Q: The target is a bacterial four-helix bundle protein with this sequence: MNSTTKNAPQKTTSASCSAEAQSNKISSFRDLIIWQRSMAIAKEVYAATKQFPREELYGLTSQLRRCSVSVPSNIAEGFKRWHKTELKQFLNISAGSLAELETQILLARSFNYIDAGKADCILKEIFSCEKMISKFASKY
The starting design is a minibinder with this sequence: QPLSLAERSARYRRRVARAEANGDDDEARQVALQQMDDIIAAIIDSGDDSPENQELERQAEDIFDRAWSRIQ

The two are predicted to dock like this:
Amino acid sequence: MNSTTKNAPQKTTSASCSAEAQSNKISSFRDLIIWQRSMAIAKEVYAATKQFPREELYGLTSQLRRCSVSVPSNIAEGFKRWHKTELKQFLNISAGSLAELETQILLARSFNYIDAGKADCILKEIFSCEKMISKFASKY
Amino acid sequence: QPLSLAERSARYRRRVARAEANGDDDEARQVALQQMDDIIAAIIDSGDDSPENQELERQAEDIFDRAWSRIQ
């Protein structure tokens, strides 16, 4: 098994030790799975909207992109505040943006702007992220 | 072989304890948050909310509450 995936388990090895030591001292939301997944959703939205009709450039394309960026932005802001009450508030904002994004992806799919398989993949990631936010926010 | 959730949780606990011993409150808070994040993601991805995973989650929440209350 190891030989078939020899590039997948890239060790944070001694070769990158000095750079890793500096990044380890930075308090960062960037190491959080919830943030990384929300960033991945935004990247998928940007990729999917490149094929949208030009008449949507300032309509659904712009709305989807802005909404998708809002999710990781508010996650990052919540975790940067270091107070549980503010964390919950920002996580709830991200959840609202995810619901808006879900609606807009479904609308784009209904117009055949997005391949159904790709839309389903994005929706699954949105749903997973929504569940993570809900579970995180229920702790506060 | 990838580490189990229990093994990763133990590693997070040791890292938090080390950060607390060094007086590195920022590191303790960050690692406590990473532990919560990892456990929640694993439970969501697997659908496995067994008593064992619930206990790991409870332990992580206690550590998170302790680390984040120090700022209050």
């Amino acid at each position: 098994m190891n030989s078939t995936t020899k590039n997948a388990p890239q060790k944070t090895t001694s070769a990158s030790c000095s750079a890793e030591a500096q990044s380890n001292k930075i308090s960062s939301f960037r190491d959080l799975i919830i943030w990384q997944r929300s960033m991945a959703i935004a990247k998928e939205v940007y990729a999917a909207t490149k094929q949208f009709p030009r008449e949507e450039l300032y309509g659904l394309t712009s709305q989807l992109r802005r909404c998708s960026v809002s999710v990781p932005s508010n996650i990052a802001e919540g975790f940067k505040r270091w107070h549980k009450t503010e964390l919950k508030q920002f996580l709830n904002i991200s959840a609202g943006s995810l619901a808006e994004l879900e609606t807009q992806i479904l609308l784009a799919r209904s117009f055949n702007y997005i391949d159904a398989g790709k839309a389903d993949c994005i929706l699954k990631e949105i749903f997973s992220c929504e569940k993570m936010i809900s579970k995180f926010a229920s702790k506060y | 072989q990838p580490l189990s959730l229990a093994e990763r949780s133990a590693r997070y606990r040791r890292r938090v304890a080390r950060a607390e011993a060094n007086g590195d409150d920022d590191e303790a808070r960050q690692v406590a948050l990473q532990q919560m994040d990892d456990i929640i993601a694993a439970i969501i991805d697997s659908g496995d909310d067994s008593p064992e995973n619930q206990e790991l989650e409870r332990q992580a929440e206690d550590i998170f509450d302790r680390a984040w209350s120090r700022i209050q």
Where do they meet?

A: Every structure and binding outcome here comes from computation, with nothing measured. The binder's second helix crosses a hydrophobic patch formed by the target's L32, I33, F79, M132 and F136. Its third helix reaches the target's W82, K84 and Y140. The target's R37, K135 and K139 add positive charge nearby. The best design so far serves as the reference for each candidate.

Q: Take D to Y at position 24, L to K at position 33 and I to D at position 40. Binder D24 has no steady partner, L33 touches the target's L32, F79 and F136, and I40 its M132, K135 and F136. Should these mutations enhance or reduce affinity?

A: They are expected to reduce it greatly, and no reliable pose emerges. Putting two charges against a hydrophobic patch probably costs too much water contact. The starting design remains the reference.

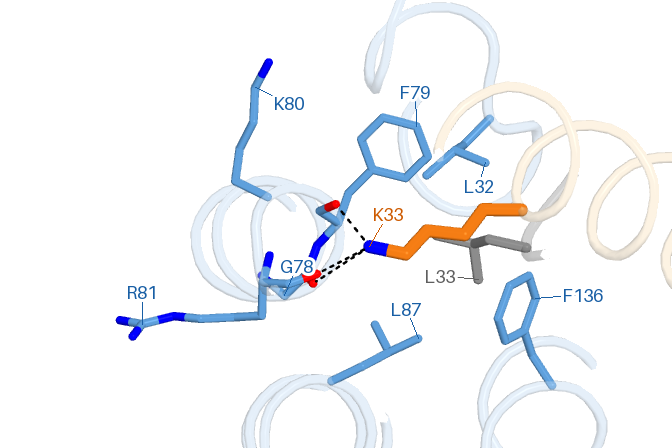
L to K at position 33 near target L32, F79 and F136, with the old side chain gray, the new one orange and target residues blue. Only one of the repeated predictions is pictured each time, with dashes for its possible hydrogen bonds; the text counts only contacts that most of the models share.

Q: Consider D to L at position 26, W to F at position 68 and I to V at position 71. Binder D26 has no lasting contact, while W68 and I71 rest on target W82. True or false: binding changes very little.

A: False; predicted binding improves, and this becomes the reference. Binder L26 joins V71 against target W82, while F68 meets the target's H83, K84 and L87. Although binder D65 loses its salt bridge to target K84, the new hydrophobic contacts may outweigh that.

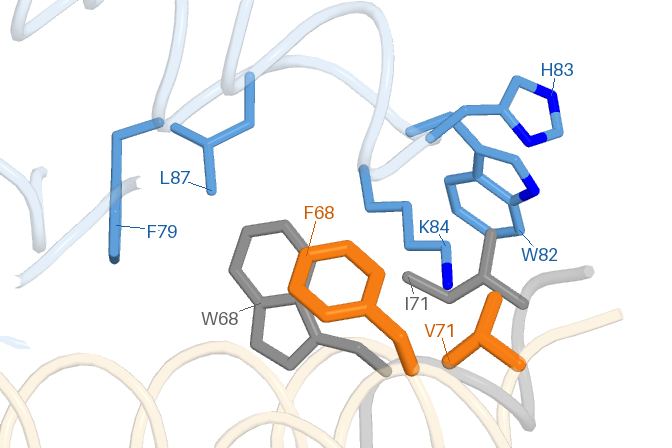
W to F at position 68 and I to V at position 71, with target W82, H83, K84 and L87.

Q: Try E to S at position 27 and D to R at position 37. Binder E27 grazes target K25. Binder D37 touches the target's L32, I33 and F136 and hydrogen-bonds to the backbone of its I33 and I34. Would binding remain the same?

A: No, it is predicted to fall sharply, with no dependable pose, so both are dropped. Long, positive arginine probably cannot fit where aspartate accepts backbone hydrogen bonds.

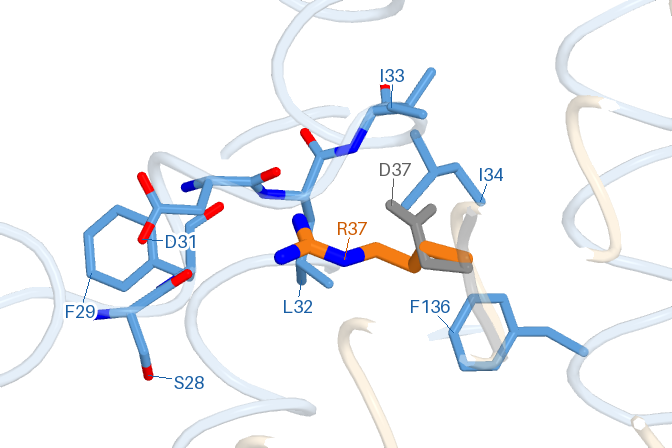
D to R at position 37, overlaid on the reference beside target L32, I33 and I34.

Q: What about Q to I at position 34 with D to G at position 37? Binder Q34 only brushes the target's S28, D31, L32 and F79, while D37 bonds to its backbone. Enhancing or reducing?

A: Expected to be neither, so the reference stays. Binder G37 loses the hydrogen bonds, but I34 settles against the target's D31, L32 and F79, and binder D38 reaches target I33. The added packing may offset the loss.

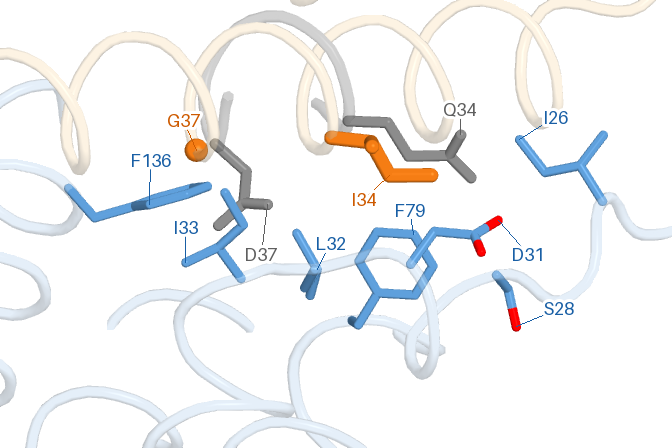
Q to I at position 34 and D to G at position 37, with target D31, L32, F79 and F136.

Q: Take M to W at position 36 and A to N at position 41. Binder M36 touches target F136, and A41 touches target I33. True or false: these make little difference.

A: False; modelled binding deteriorates greatly, and neither is kept. Binder W36 adds contact with target K139, while N41 reaches target M132 and hydrogen-bonds to target R37. Those gains do not explain the result, though larger side chains may crowd the helix.

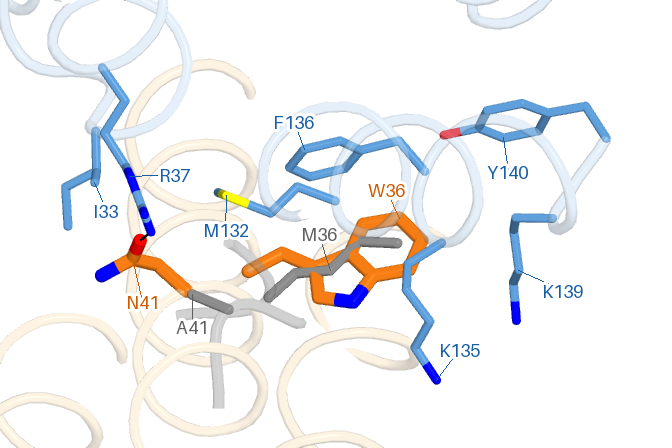
M to W at position 36 and A to N at position 41, with target I33, R37, F136 and K139.

Q: Consider D to Y at position 45, F to E at position 64 and Q to I at position 72. Binder D45 forms a salt bridge with target R37, F64 lies against the target's K84 and K139, and Q72 has no regular partner. Would binding hold steady?

A: No, it is predicted to drop steeply, without a credible pose. Removing both a charge pair and an aromatic contact is the likely cause. The reference stands.

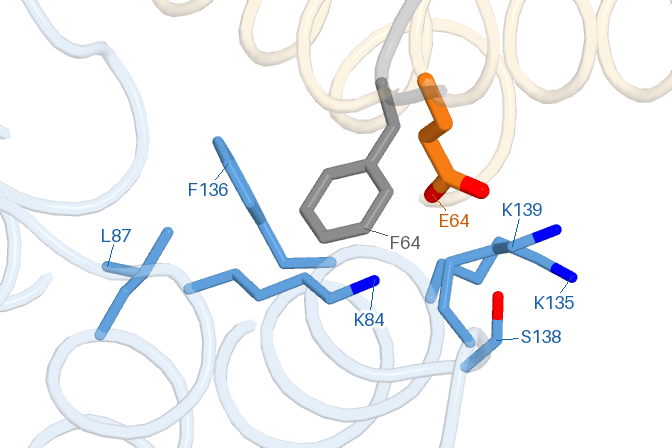
F to E at position 64, overlaid on the reference near target K84 and K139.

Q: Try R to H at position 29 and A to G at position 41. Binder R29 hydrogen-bonds to the backbone of target R81 and W82, and A41 touches target I33. Would affinity rise or fall?

A: It is expected to fall a long way, and the pose is uncertain, so both are discarded. Histidine may be too short to reach that backbone, while glycine removes a methyl contact and tends to loosen helices.

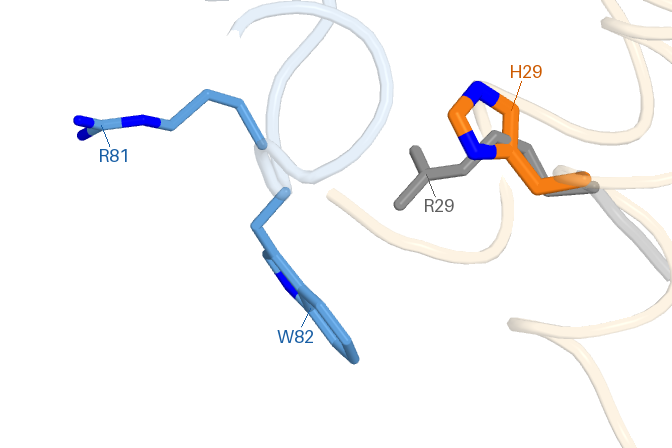
R to H at position 29, overlaid on the reference beside target R81 and W82.

Q: Take L to E at position 26 and D to Q at position 37. Binder L26 rests on target W82, and D37 bonds to the backbone of target I33 and I34. True or false: binding hardly changes.

A: False; computed binding is far weaker, and the reference stays. The pose shifts, with binder E26 bonding to the backbone of target I26, and binder Q37 to that of target D31. Binder R29 loses its bond to target W82. The new bonds seem a poor exchange for the original ones.

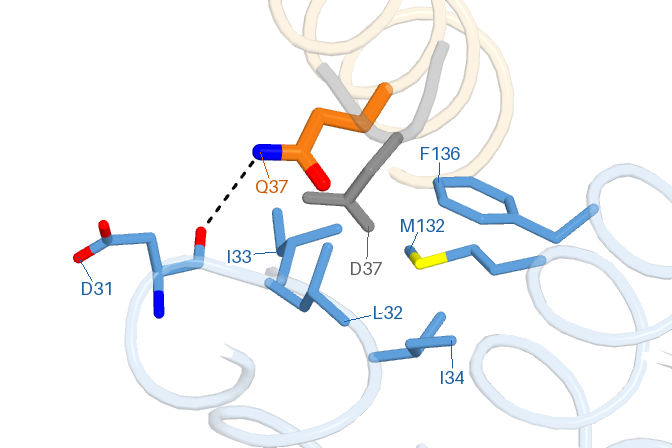
D to Q at position 37, with target D31, L32, I33 and I34.

Q: Consider L to I at position 26, D to T at position 37 and I to Q at position 44. Binder L26 touches target W82, D37 bonds to the target backbone, and I44 nestles among the target's S128, K131, M132 and K135. Would binding be unchanged?

A: No, a large decrease is predicted, so none carries forward. Binder I26 still touches target W82, but T37 lacks the backbone bonds. Binder Q44 hydrogen-bonds to the target's S128 and M132, which may not repay the lost hydrophobic packing.

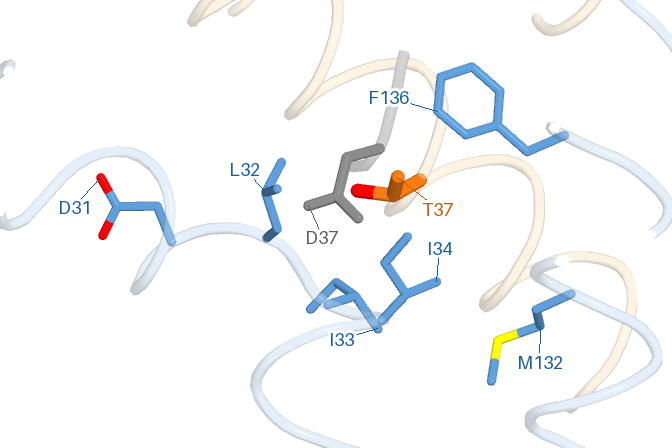
D to T at position 37, with target I33, I34 and F136.

Q: What about Q to A at position 30 and I to V at position 44? Binder Q30 leans on target F79, and I44 on the target's S128, K131, M132 and K135. Enhancing or reducing?

A: Expected to be enhancing, making this the reference. Both smaller residues keep their partners, while binder Q34 closes in on target D31 and binder D38 on target I33. Less bulk may let the helix sit closer, though neither mutation can be credited alone.

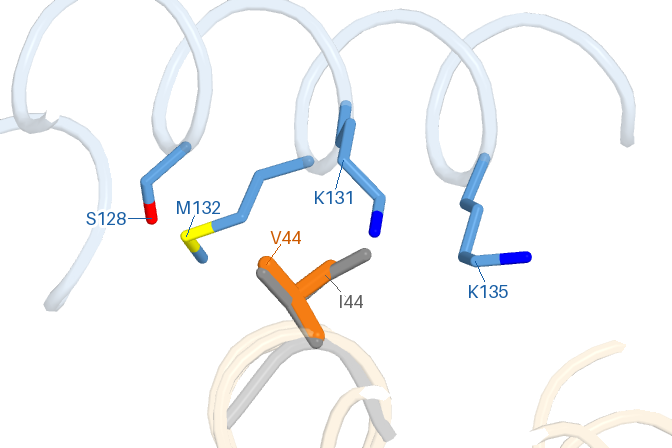
I to V at position 44, with target S128, K131, M132 and K135.

Q: Try L to I at position 26 with D to N at position 37. The old residues touch target W82 and bond to the target backbone, respectively. True or false: the effect is minimal.

A: False; predicted binding deteriorates severely, with no trustworthy pose, and both are dropped. Asparagine resembles aspartate in shape but swaps an acceptor oxygen for a donor, which may suit these backbone groups poorly. Isoleucine could also contribute.

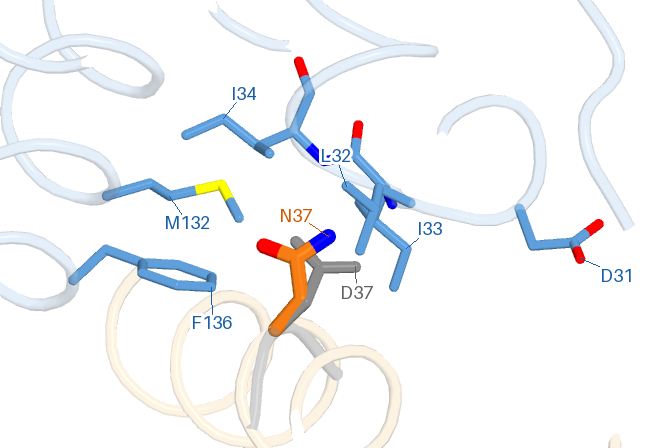
D to N at position 37, overlaid on the reference beside target I33 and I34.

Q: Now pair D to N at position 37 with M to I at position 36. Binder D37 has its backbone bonds, and M36 lies along the target's F136 and K139. Would binding remain the same?

A: No, it is modelled as much weaker, again without a reliable pose, so the reference holds. The repeat casts suspicion on asparagine, although branched isoleucine may also fit less well than flexible methionine.

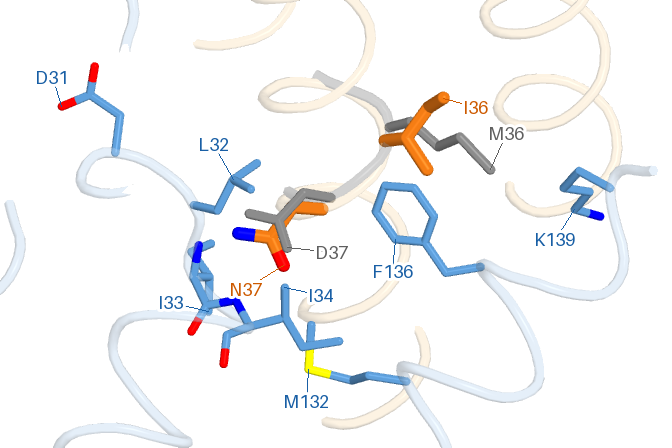
D to N at position 37 and M to I at position 36, overlaid on the reference near target I33, I34, F136 and K139.

Q: Take L to F at position 26 and D to E at position 45. Binder L26 contacts target W82, and D45 pairs with target R37. Do these enhance or reduce affinity?

A: They are expected to reduce it, and neither is kept. Both contacts survive, but binder V44 loses the target's S128 and K135, and binder F68 loses target L87. The larger side chains may nudge their neighbors away.

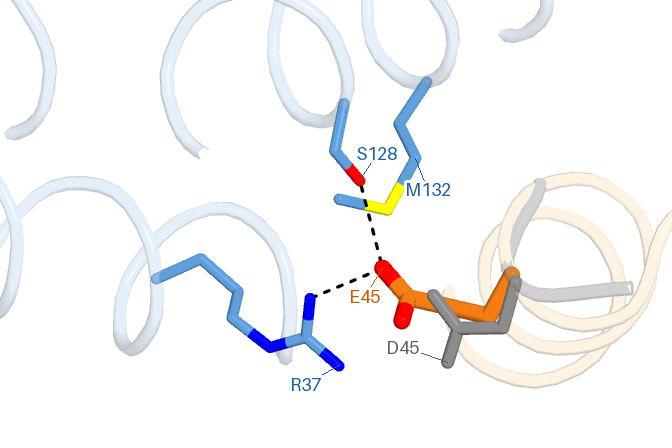
D to E at position 45, with target R37, S128 and M132.

Q: Consider D to A at position 37, I to Y at position 40 and F to L at position 64. Binder D37 bonds to the target backbone, I40 touches the target's M132, K135 and F136, and F64 its K84, K139 and Y140. True or false: little changes.

A: False; computed binding worsens greatly, leaving the reference in place. Binder A37 loses the hydrogen bonds, Y40 loses target M132, and L64 keeps only target Y140. The combined losses probably explain it.

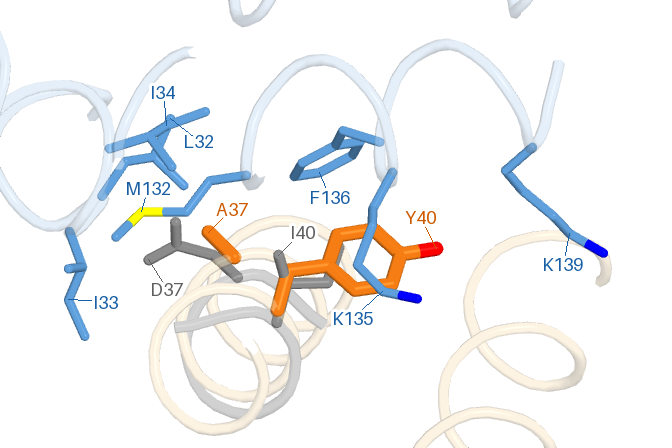
D to A at position 37 and I to Y at position 40, with target I33, M132, K135 and F136.

Q: Try R to K at position 15 and R to M at position 18, in the binder's first helix. Binder R15 hydrogen-bonds to target S27, and R18 has no consistent partner. Would binding remain the same?

A: Yes, it is predicted to stay about the same, so the reference is retained. Binder K15 only skims target N24, and M18 finds no steady contact. These positions appear peripheral.

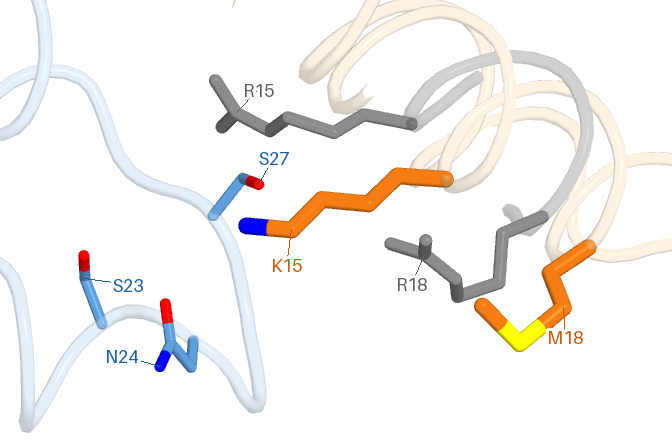
R to K at position 15 and R to M at position 18, with target N24 and S27.

Q: What about D to S at position 37 and D to W at position 38? Binder D37 bonds to the backbone of target I33 and I34, and D38 touches target I33. Enhancing or reducing?

A: Expected to be strongly reducing, so both are dropped. Binder S37 keeps the backbone bonds, yet W38 scarcely reaches target I33, and binder I43 and V44 lose target K135. Tryptophan's bulk or the loss of two negative charges may be responsible.

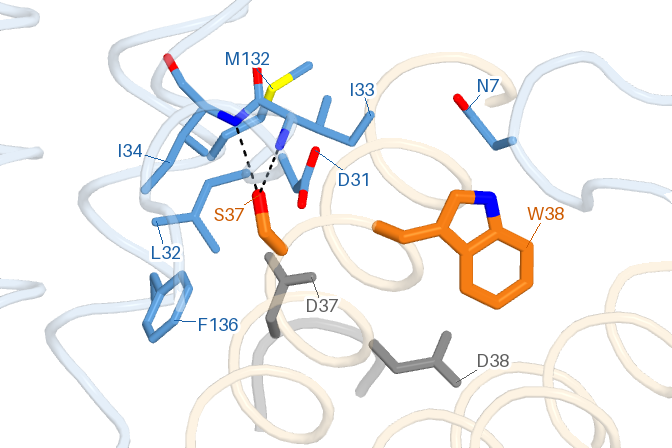
D to S at position 37 and D to W at position 38, with target L32, I33 and I34.

Q: Take R to K at position 29 and F to Y at position 68. Binder R29 touches target W82 and bonds to the backbone of target R81 and W82, while F68 meets the target's K84 and L87. True or false: binding changes very little.

A: False; predicted binding improves, and both are kept. Binder K29 bonds to the backbone of target F79 and R81, Y68 lies against the target's W82, H83 and K84, and binder Q72 gains hydrogen bonds to target W82 and H83. A closer fit around this loop probably outweighs binder V44 losing the target's S128 and K135.

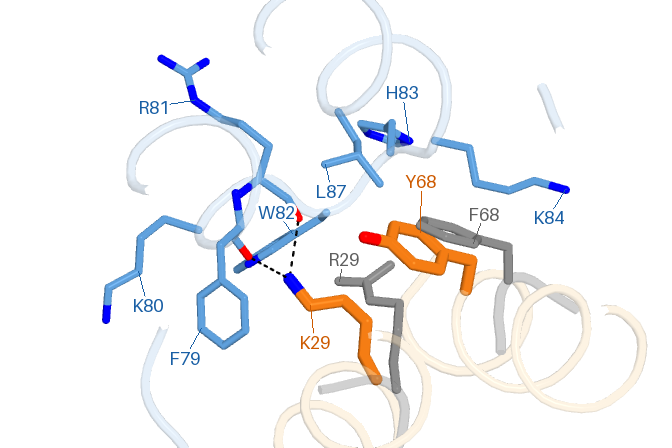
R to K at position 29 and F to Y at position 68, with target F79, R81, W82, H83 and K84.

Q: Which design is best overall?

A: That last candidate, which is predicted to bind far better than the start, with a confidently modelled interface. It carries L26, K29, A30, V44, Y68 and V71, and its sequence is: QPLSLAERSARYRRRVARAEANGDDLEAKAVALQQMDDIIAAIVDSGDDSPENQELERQAEDIFDRAYSRVQ

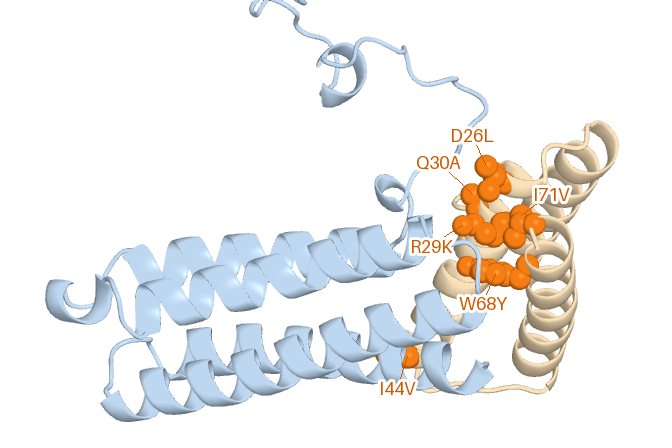
The final complex, with the target pale blue, the binder pale orange and side chains that differ from the start as orange spheres.

Q: What does this target want from a binder?

A: Mutations always come in groups here, so single-position preferences are inferences. The predictions favor a compact hydrophobic stripe of binder A30, L33, M36, I40, A41 and V44 across the target's I33, F79, M132 and F136. Around the target's W82 and its neighbors, they favor binder L26 and V71, aromatic rings at 64 and 68, and a long hydrogen-bond donor such as lysine at 29.

They also favor aspartate at binder position 37, facing the backbone of target I33 and I34. Only glycine, paired with isoleucine at 34, replaces it without a predicted loss. Binder D45, E57, E61 and D65 supply acidic partners for the target's R37, K135, K139 and K84.

The predictions argue against charges at binder positions 33 and 40, extra bulk at 36, 38, 40 and 41, and giving up the ring at 64. New hydrogen bonds alone do not ensure better modelled binding; the favored candidates keep the hydrophobic stripe and refine the fit around it.